# Reading the interface of a minibinder against the foldase PrsA

The target is the foldase protein PrsA from Erysipelotrichales, or possibly one domain of it: MKKNIIPLVVAGTLLVGCGSSSAINYTSEVSNGDKAVITIGDTKITNNEIYHHLLKQFGSSEVLSLALTYIADQEVTDKEAIKTKVDEKVASTKESLTTTSLDEVAKQYGFKNEQEYIDKIITVGVKQDLLKEKYIDKNYNDLIKEYKVKYLKIITVDTESGALSLIDKVKEGTDFDTVMTENSGSDIGLVTTKSTNVDSKIIEKLDKFTKDGIYNKVIKTSESKYAVVYVYNSDKSKIKDDVKSGLASVSEMSAKMESYYLKQYNFDIYEEAIKDEIKESNKDYLG

The starting design is a 65-residue minibinder with three helices: MGSFTLEVLKVIFYFHARKQGADDEEAKRLAKESVEYVREHGLQDNPAEIQALLLEIARAVRASR

A model of the two together, with the target as the first chain:
């Protein structure tokens, strides 16, 4: 999957010629759209032709970036929080640069200096991070329900009778952490419906893990082993920062945040070719 | 404008992905993969191909939504 994206860029997305490309019809125009920007031989290339070439290149991604940057500028207003996170990113980036400077990175990217790169590139990303945190905070309880957030410790053994014996041992008063350590179990911590480090058969039971303590049934795993589950932190009000951090790591969370805010701001697109592209790839962003 | 070091490209690709909305893990992965692609195909001296990779990073970030 990952390498297929890169070959497509090399093979097809750099068009040299303007004016004769006809695969997508853009209808928007710029001021003085018919005015020639360049000539070469008998050919002129107009403001509209360059504009449409750029729309083809940047399409839906630039439209979404501009909209979400505007939204983050409106929603993320704590200047000290922004500065703190920007300074952290700048410091870690400078630490990773062994043969050059951030100022040189900026200049190679086409900016005047390091500060312009920080302002126009790094800060924009930081505001997106903070917007995601704000979204999760506003929707905290709903997200916990949706993703069935639980905190689990898990022991997996080879036999059902072995697993039942461990459950009995804990019910008779042996500390679960002791049993877990003795049987190569793991404190998984936060688990959601999207977790990939927990067996799918355990994920299917998330709704059953409603109170702290040992779960009273053995779960047969997808690999025909037997899991013993211990639930903790059922009251999530005291660990909100940890839960928010875990939710921020859910792979679809950025898309949920973006859909939420684009709808709140009545995002709409009047260039039909771009609108159609977004409908196909991110239909929840419209409407 | 001319040529880019792989170290510079890694930072550029990372922050471009972050600006497009990628989280830290996604941005690191995209930067690593894009730098590997540049190295494998000798594209350090080809600004047009670097610009095309920036576009594909943006598209990949948006497609993952």
């Amino acid at each position: 999957m990952k390498k297929n994206i890169i070959p497509l860029v090399v093979a097809g997305t750099l068009l040299v010629g303007c004016g004769s490309s006809s695969a997508i019809n853009y209808t928007s125009e710029v001021s003085n759209g018919d005015k020639a920007v360049i000539t070469i031989g008998d050919t002129k290339i107009t403001n509209n032709e360059i504009y449409h070439h750029l729309l083809k290149q940047f399409g839906s991604s630039e439209v979404l970036s501009l909209a979400l940057t505007y939204i983050a500028d409106q929603e993320v207003t704590d200047k000290e929080a922004i500065k703190t996170k920007v300074d952290e990113k700048v410091a870690s980036t400078k630490e990773s640069l062994t043969t050059t400077s951030l100022d040189e990175v900026a200049k190679q990217y086409g900016f005047k200096n390091e500060q312009e790169y920080i302002d126009k590139i790094i800060t924009v990303g930081v505001k997106q991070d903070l917007l995601k945190e704000k979204y999760i905070d506003k929707n905290y309880n709903d997200l916990i329900k949706e993703y069935k957030v639980k905190y689990l410790k898990i022991i997996t053994v080879d036999t059902e009778s072995g697993a039942l014996s461990l459950i009995d041992k804990v019910k008779e008063g042996t500390d679960f952490d002791t049993v877990m350590t003795e049987n190569s179990g793991s404190d998984i911590g936060l688990v959601t419906t999207k977790s990939t480090n927990v067996d799918s058969k355990i994920i299917e039971k998330l709704d059953k893990f409603t109170k702290d303590g040992i779960y009273n049934k053995v779960i047969k795993t997808s690999e025909s082993k037997y899991a013993v589950v211990y639930v903790y932190n059922s009251d999530k009000s005291k660990i909100k920062d940890d839960v928010k951090s875990g939710l921020a790591s859910v792979s679809e969370m950025s898309a949920k945040m973006e859909s939420y805010y684009l709808k709140q701001y009545n995002f709409d697109i009047y260039e039909e070719a771009i609108k159609d592209e977004i409908k196909e790839s991110n239909k929840d962003y419209l409407g | 404008m001319g040529s880019f070091t792989l170290e510079v490209l890694k930072v550029i690709f990372y922050f471009h992905a972050r600006k497009q909305g990628a989280d830290d893990e996604e941005a690191k992965r995209l930067a690593k993969e894009s730098v590997e692609y540049v190295r494998e195909h000798g594209l350090q001296d080809n600004p047009a191909e670097i610009q095309a990779l920036l576009l594909e990073i943006a598209r990949a970030v948006r497609a993952s939504r």

The site has two main parts. Binder helix 1 lies along the target from K89 to D129, a surface that mixes hydrophobic side chains, tyrosines and a threonine-rich loop. Binder helix 3 and the tail after it reach the target's Q57 to L64 stretch and the area around its E258 and N282.

Structures and binding changes alike come from computational prediction, not from lab measurement. Each round makes one or more substitutions in the baseline, meaning the best design so far, and "position" always refers to the binder.

## Helix 1 and the end of helix 3

Round 1 combines E to V at position 7, K to R at position 19 and R to Q at position 62. Binder E7 rests on target L97 and hydrogen-bonds to T98 and T99, while binder K19 lies against target I121 and V124. Binder R62 contacts target S61 and L64, forms a salt bridge with E258 and bonds through its backbone to N282.

The set is predicted to be strongly deleterious, and the baseline stays. The variant has no reliable placement on the target. Valine cannot make glutamate's side-chain hydrogen bonds, which may contribute, but any of the three substitutions could be responsible.

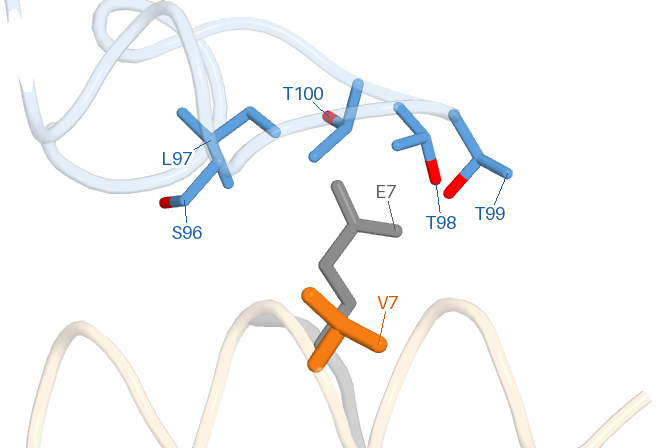
E to V at position 7, with the old side chain in gray, the new one in orange and target residues S96 to T100 in blue. Only one of the repeated predictions is pictured each time, with dashes for its possible hydrogen bonds; a bond that most other predictions lack is treated as absent in the text.

Round 2 takes R to Q at position 62 alone, replacing the arginine that pairs with target E258. The prediction is again strongly deleterious, with no trustworthy bound structure. One reading is that the starting design, as it stands, leans on that salt bridge.

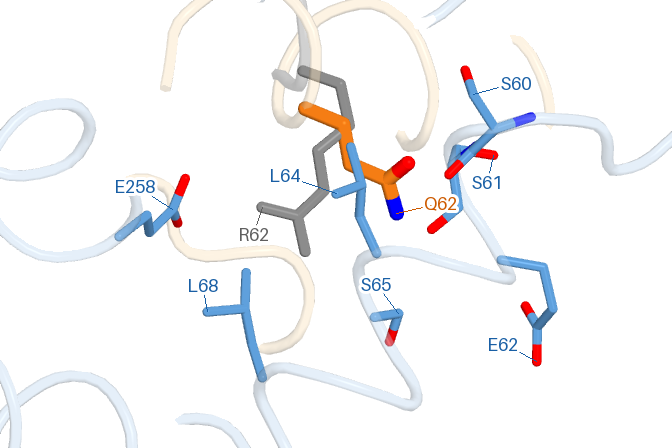
R to Q at position 62, near target S60, S61, L64 and E258.

Round 3 changes K to A at position 19, trimming the side chain that lies on target I121 and V124. This too is predicted to be strongly deleterious, so the starting design remains the baseline. No dependable complex emerges. Lysine's long aliphatic stem may supply packing that matters with this particular set of neighbors.

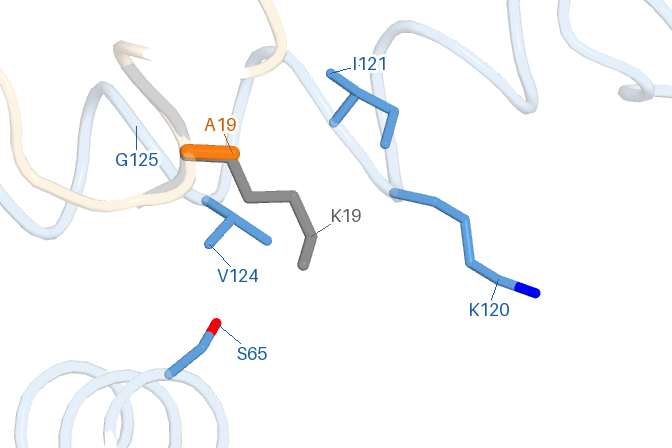
K to A at position 19, near target I121, V124 and G125.

Round 4 brings together F to H at position 15, R to S at position 18 and R to Q at position 62. Binder F15 sits among target T93, Y117 and I122. Binder R18 forms a salt bridge with target D129 but is also close to the like-charged K89, and binder R62 pairs with target E258.

The combination is predicted to be beneficial and becomes the baseline. Binder H15 keeps the phenylalanine's packing partners, adds target I121 and hydrogen-bonds to T93 and Y117. Binder S18 only grazes the target. Binder Q62 lies against target S60, S61 and L64, with hydrogen bonds to S60, S281, N282 and the backbone of S61. Elsewhere, binder D24 loses its salt bridge to target K89, and binder A52 leaves target V9.

Histidine plausibly satisfies hydroxyl groups that phenylalanine could only cover, serine may relieve charge repulsion, and an amide suits a patch of serines and asparagine. None can be credited alone. Notice, though, that the same glutamine was costly by itself, so its effect appears to depend on the rest of the binder.

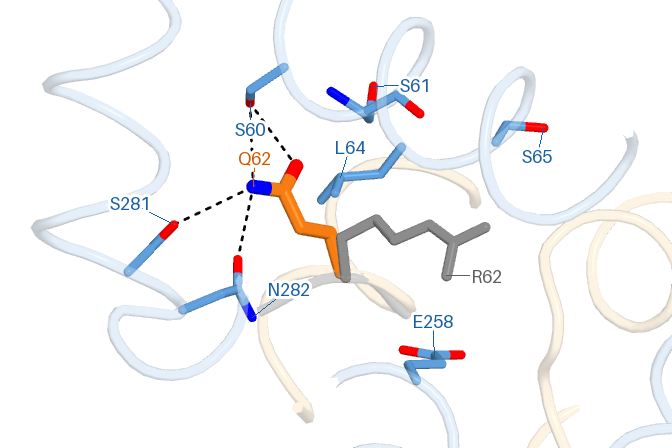
R to Q at position 62, with target S60, S61, E258, S281 and N282.

## The second half of helix 1 and the margins of the site

Round 5 makes K to G at position 19, E to L at position 33 and E to D at position 56. Binder K19 still lies on target I121 and V124, binder E33 just brushes target K3, and binder E56 has no consistent partner.

The predicted effect is roughly neutral, and the substitutions are not kept. Binder G19 and D56 make only glancing contact, binder L33 settles on target I5, and binder Q62 loses its bond to target S281 and its backbone bond to N282. Gains and losses may cancel, but this background can evidently manage without the lysine.

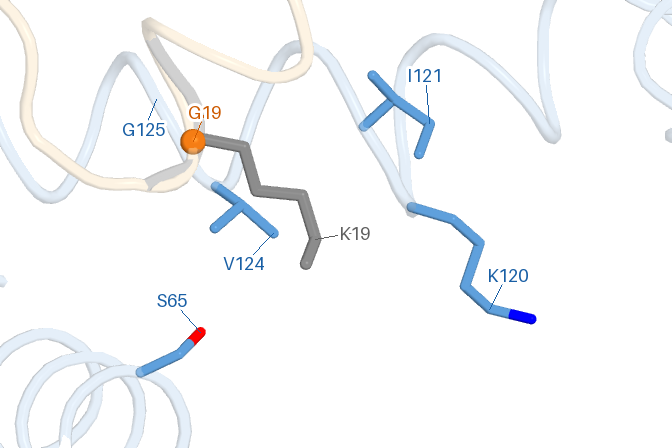
K to G at position 19, beside target I121, V124 and G125.

Round 6 tries H to L at position 15, E to F at position 49 and S to F at position 64. Binder H15 bonds to target T93 and Y117, binder E49 touches target V10, and binder S64 makes no lasting contact. Together these are predicted to be strongly deleterious, leaving the binding geometry unresolved. Losing the histidine's polar contacts is a reasonable suspect, though the two new phenylalanines cannot be ruled out.

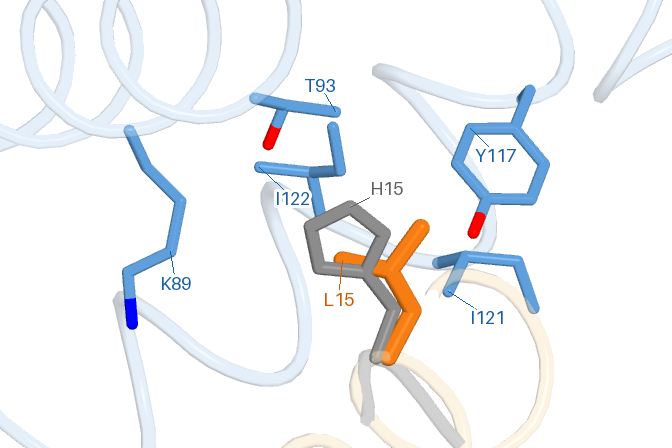
H to L at position 15, among target K89, T93, Y117, I121 and I122.

In round 7, H to L at position 16 replaces a side chain that hydrogen-bonds to target Y109. A large deleterious effect is predicted, and the round 4 design stays the baseline. With no credible complex to inspect, it is unclear whether the missing bond matters or leucine simply fits this spot poorly.

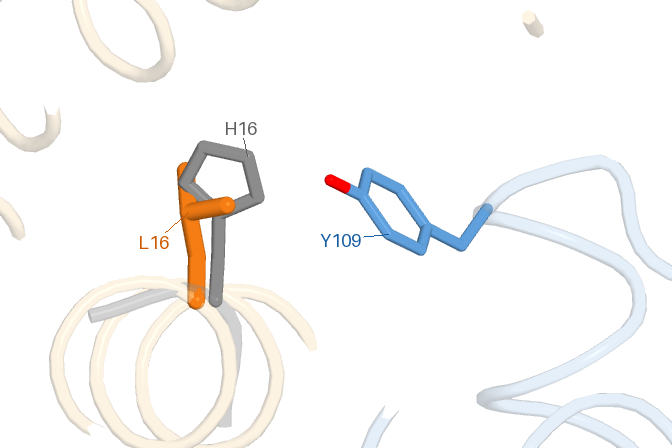
H to L at position 16, next to target Y109.

Round 8 applies K to A at position 19 to the current baseline, where the lysine contacts target I121 and V124. Here it is predicted to be beneficial, and it is carried forward. The alanine keeps contact with target V124, and the binder shifts on the target.

This is the very substitution that fared badly in round 3. With binder H15 now reaching target I121, the lysine's packing may be redundant, and a small, helix-friendly residue may let helix 1 settle better. That is an inference, since positions 18 and 62 have changed as well.

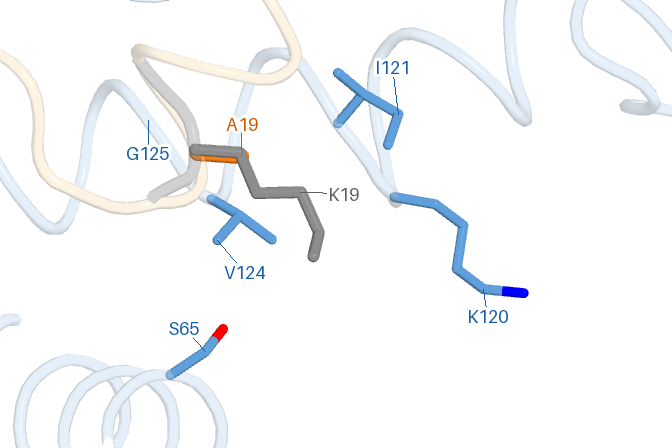
K to A at position 19, facing target I121, V124 and G125.

## Helix 1 by the threonine loop and the Y117 pocket

Round 9 substitutes V to Q at position 8, where the valine sits against target V105 and Q108. The prediction is beneficial, and this variant becomes the baseline. Glutamine retains both partners and reaches target T100, to which it hydrogen-bonds. Binder E7 now also touches target T100, and the backbone of binder G2 bonds to target Q108.

The longer side chain probably offers a stem for packing and a polar tip for the loop. Meanwhile binder H16 loses its bond to target Y109, which suggests that this bond alone does not explain round 7.

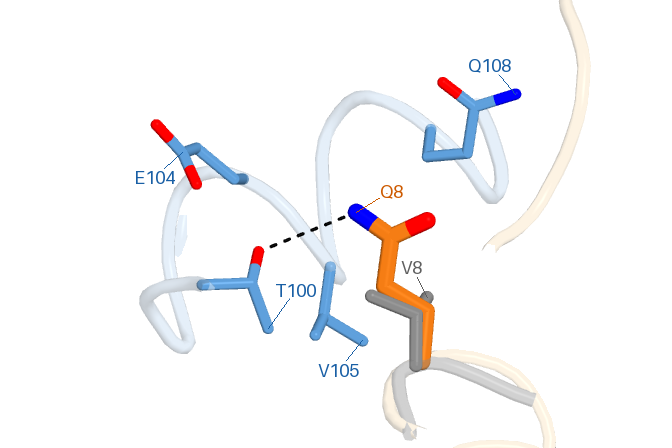
V to Q at position 8, with target T100, E104, V105 and Q108.

Round 10 isolates H to L at position 15, where histidine bonds to target T93 and Y117 and lies against I121 and I122. On its own, it is predicted to be strongly deleterious, and no convincing bound arrangement remains. Leucine might suit the isoleucines, but it offers the threonine and tyrosine hydroxyls no partner, which is the likely problem.

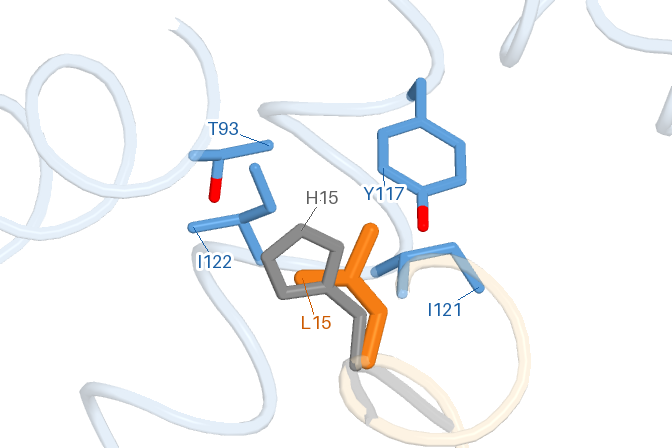
H to L at position 15, with target T93, Y117, I121 and I122.

## Contacts across the three helices and the tail

Round 11 changes R to L at position 59, whose arginine hydrogen-bonds to the backbone of target Q57. This is predicted to be deleterious and is dropped. Leucine only skims target S61. Over on helix 1, binder H15 loses its bond to target Y117 and its packing with T93 and I121. The arginine may therefore help hold the whole binder in register.

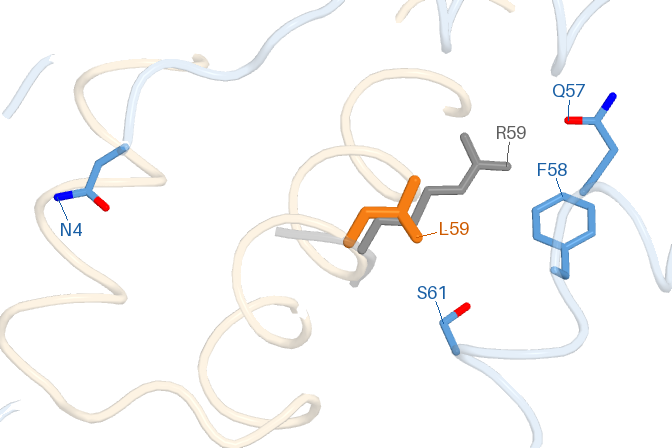
R to L at position 59, near target Q57, F58 and S61.

Round 12 combines Q to L at position 8, S to D at position 18 and Y to K at position 37. Binder Q8 bonds to target T100 and rests on V105 and Q108. Binder S18 is in faint contact with target K89, G125 and Q128, as is binder Y37 with target K3.

The predicted result is strongly deleterious, and the binder cannot be placed with any certainty. Leucine cannot bond to target T100, but neither could the valine that earlier baselines tolerated, so its shape or the two new charges may share the blame.

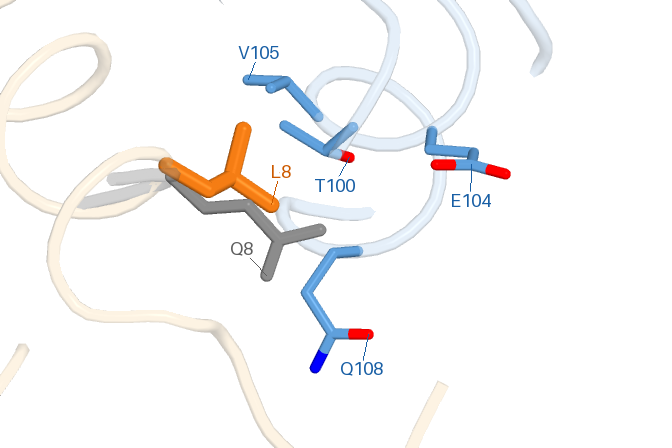
Q to L at position 8, beside target T100, V105 and Q108.

Round 13 introduces H to M at position 15, E to L at position 56 and A to H at position 58. Binder H15 bonds to target T93 and Y117, binder E56 has no regular partner, and binder A58 scarcely reaches target S61. The trio is predicted to be strongly deleterious and yields no reliable complex. That fits a preference for a polar group at position 15, although methionine is not tested alone.

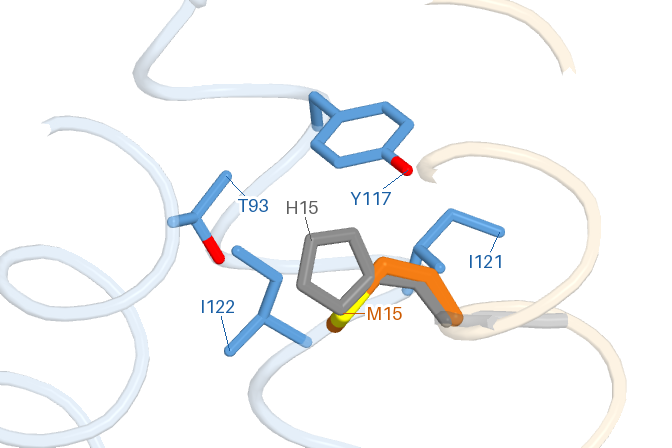
H to M at position 15, among target T93, Y117, I121 and I122.

Round 14 makes D to Q at position 24, a helix 2 residue now only marginally in contact with target K89. The prediction is strongly deleterious, with no well-defined bound state, and the contacts do not explain it. Aspartate near the start of a helix can stabilize the fold, and its charge could matter at a distance, but both ideas are conjecture.

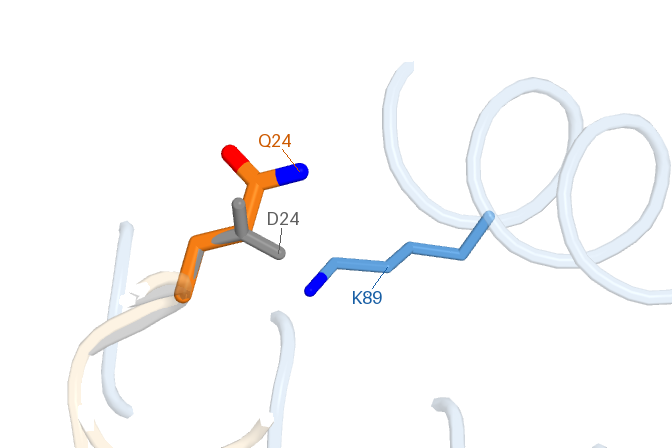
D to Q at position 24, near target K89.

Round 15 tests H to D at position 15, replacing the ring that sits among target T93, Y117, I121 and I122. It is predicted to be about neutral, so the baseline keeps histidine. Aspartate still hydrogen-bonds to target Y117 and touches Y117 and I122. Target K89 trades its bond with binder Y14 for one with binder S18, and binder E7 loses its packing against target T99.

Aspartate and leucine are similar in shape yet fare very differently here. Hydrogen bonding to target Y117 thus seems to matter more than hydrophobic bulk.

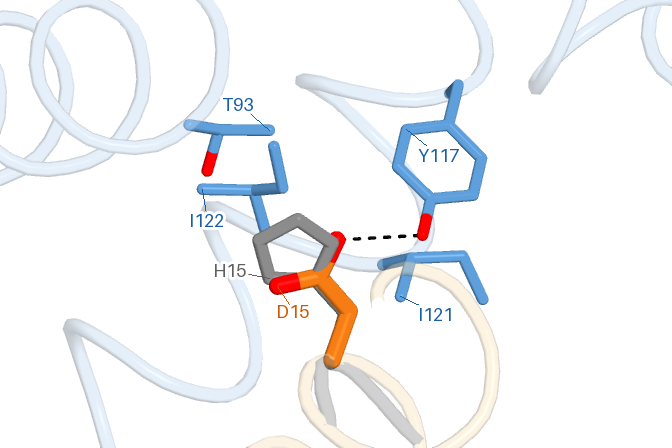
H to D at position 15, with target T93, Y117, I121 and I122.

Round 16 changes R to Y at position 65, where the terminal arginine lies against target S254, A255 and E258 and forms a salt bridge with E258. A deleterious effect is predicted, and the arginine stays. Tyrosine retains only target A255, and the binder shifts. The backbone of binder G21 gains a bond to target S254 and binder Q51 meets target F58, but binder Q62 loses its hold on target S60 and S281. The salt bridge probably anchors the tail and helps keep that glutamine in place.

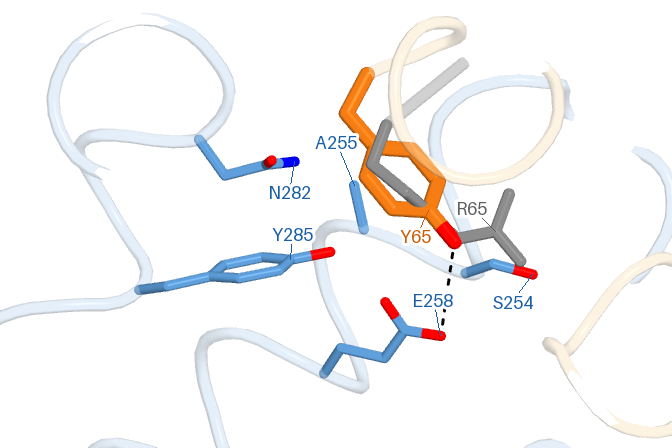
R to Y at position 65, near target S254, A255, E258 and Y285.

## The whole interface

The best design is the baseline set in round 9: MGSFTLEQLKVIFYHHASAQGADDEEAKRLAKESVEYVREHGLQDNPAEIQALLLEIARAVQASR

It carries V to Q at position 8, F to H at position 15, R to S at position 18, K to A at position 19 and R to Q at position 62. Together these are predicted to be strongly beneficial relative to the start, and the interface is modelled with confidence.

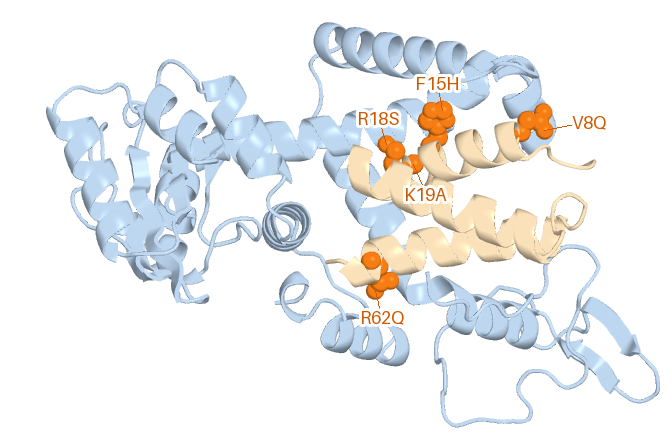
The whole final complex, with the target in pale blue, the binder in pale orange and the side chains that differ from the start as orange spheres.

On helix 1, the predictions favor side chains that both pack and hydrogen-bond. Position 15 does best with a polar partner for target Y117, either histidine or aspartate, and position 8 with a glutamine that reaches target T100. Alanine is favored at position 19, but only with the round 4 substitutions present, including the small serine at position 18. Binder E7 on the threonine loop and the hydrophobic binder residues F4, V11, I12, L54 and L55 also line the interface, though none is tested singly.

On helix 3 and the tail, the predictions favor arginine at position 59 for the backbone of target Q57, and arginine at position 65 for target E258. Glutamine at position 62 fits the patch around target S60, S281 and N282 when it arrives with the substitutions at positions 15 and 18.

They argue against leucine at positions 15, 16 and 59, tyrosine at position 65 and glutamine at position 24, however peripheral that aspartate looks. They also argue against judging a substitution in just one background, since what positions 19 and 62 tolerate depends on the rest of the binder.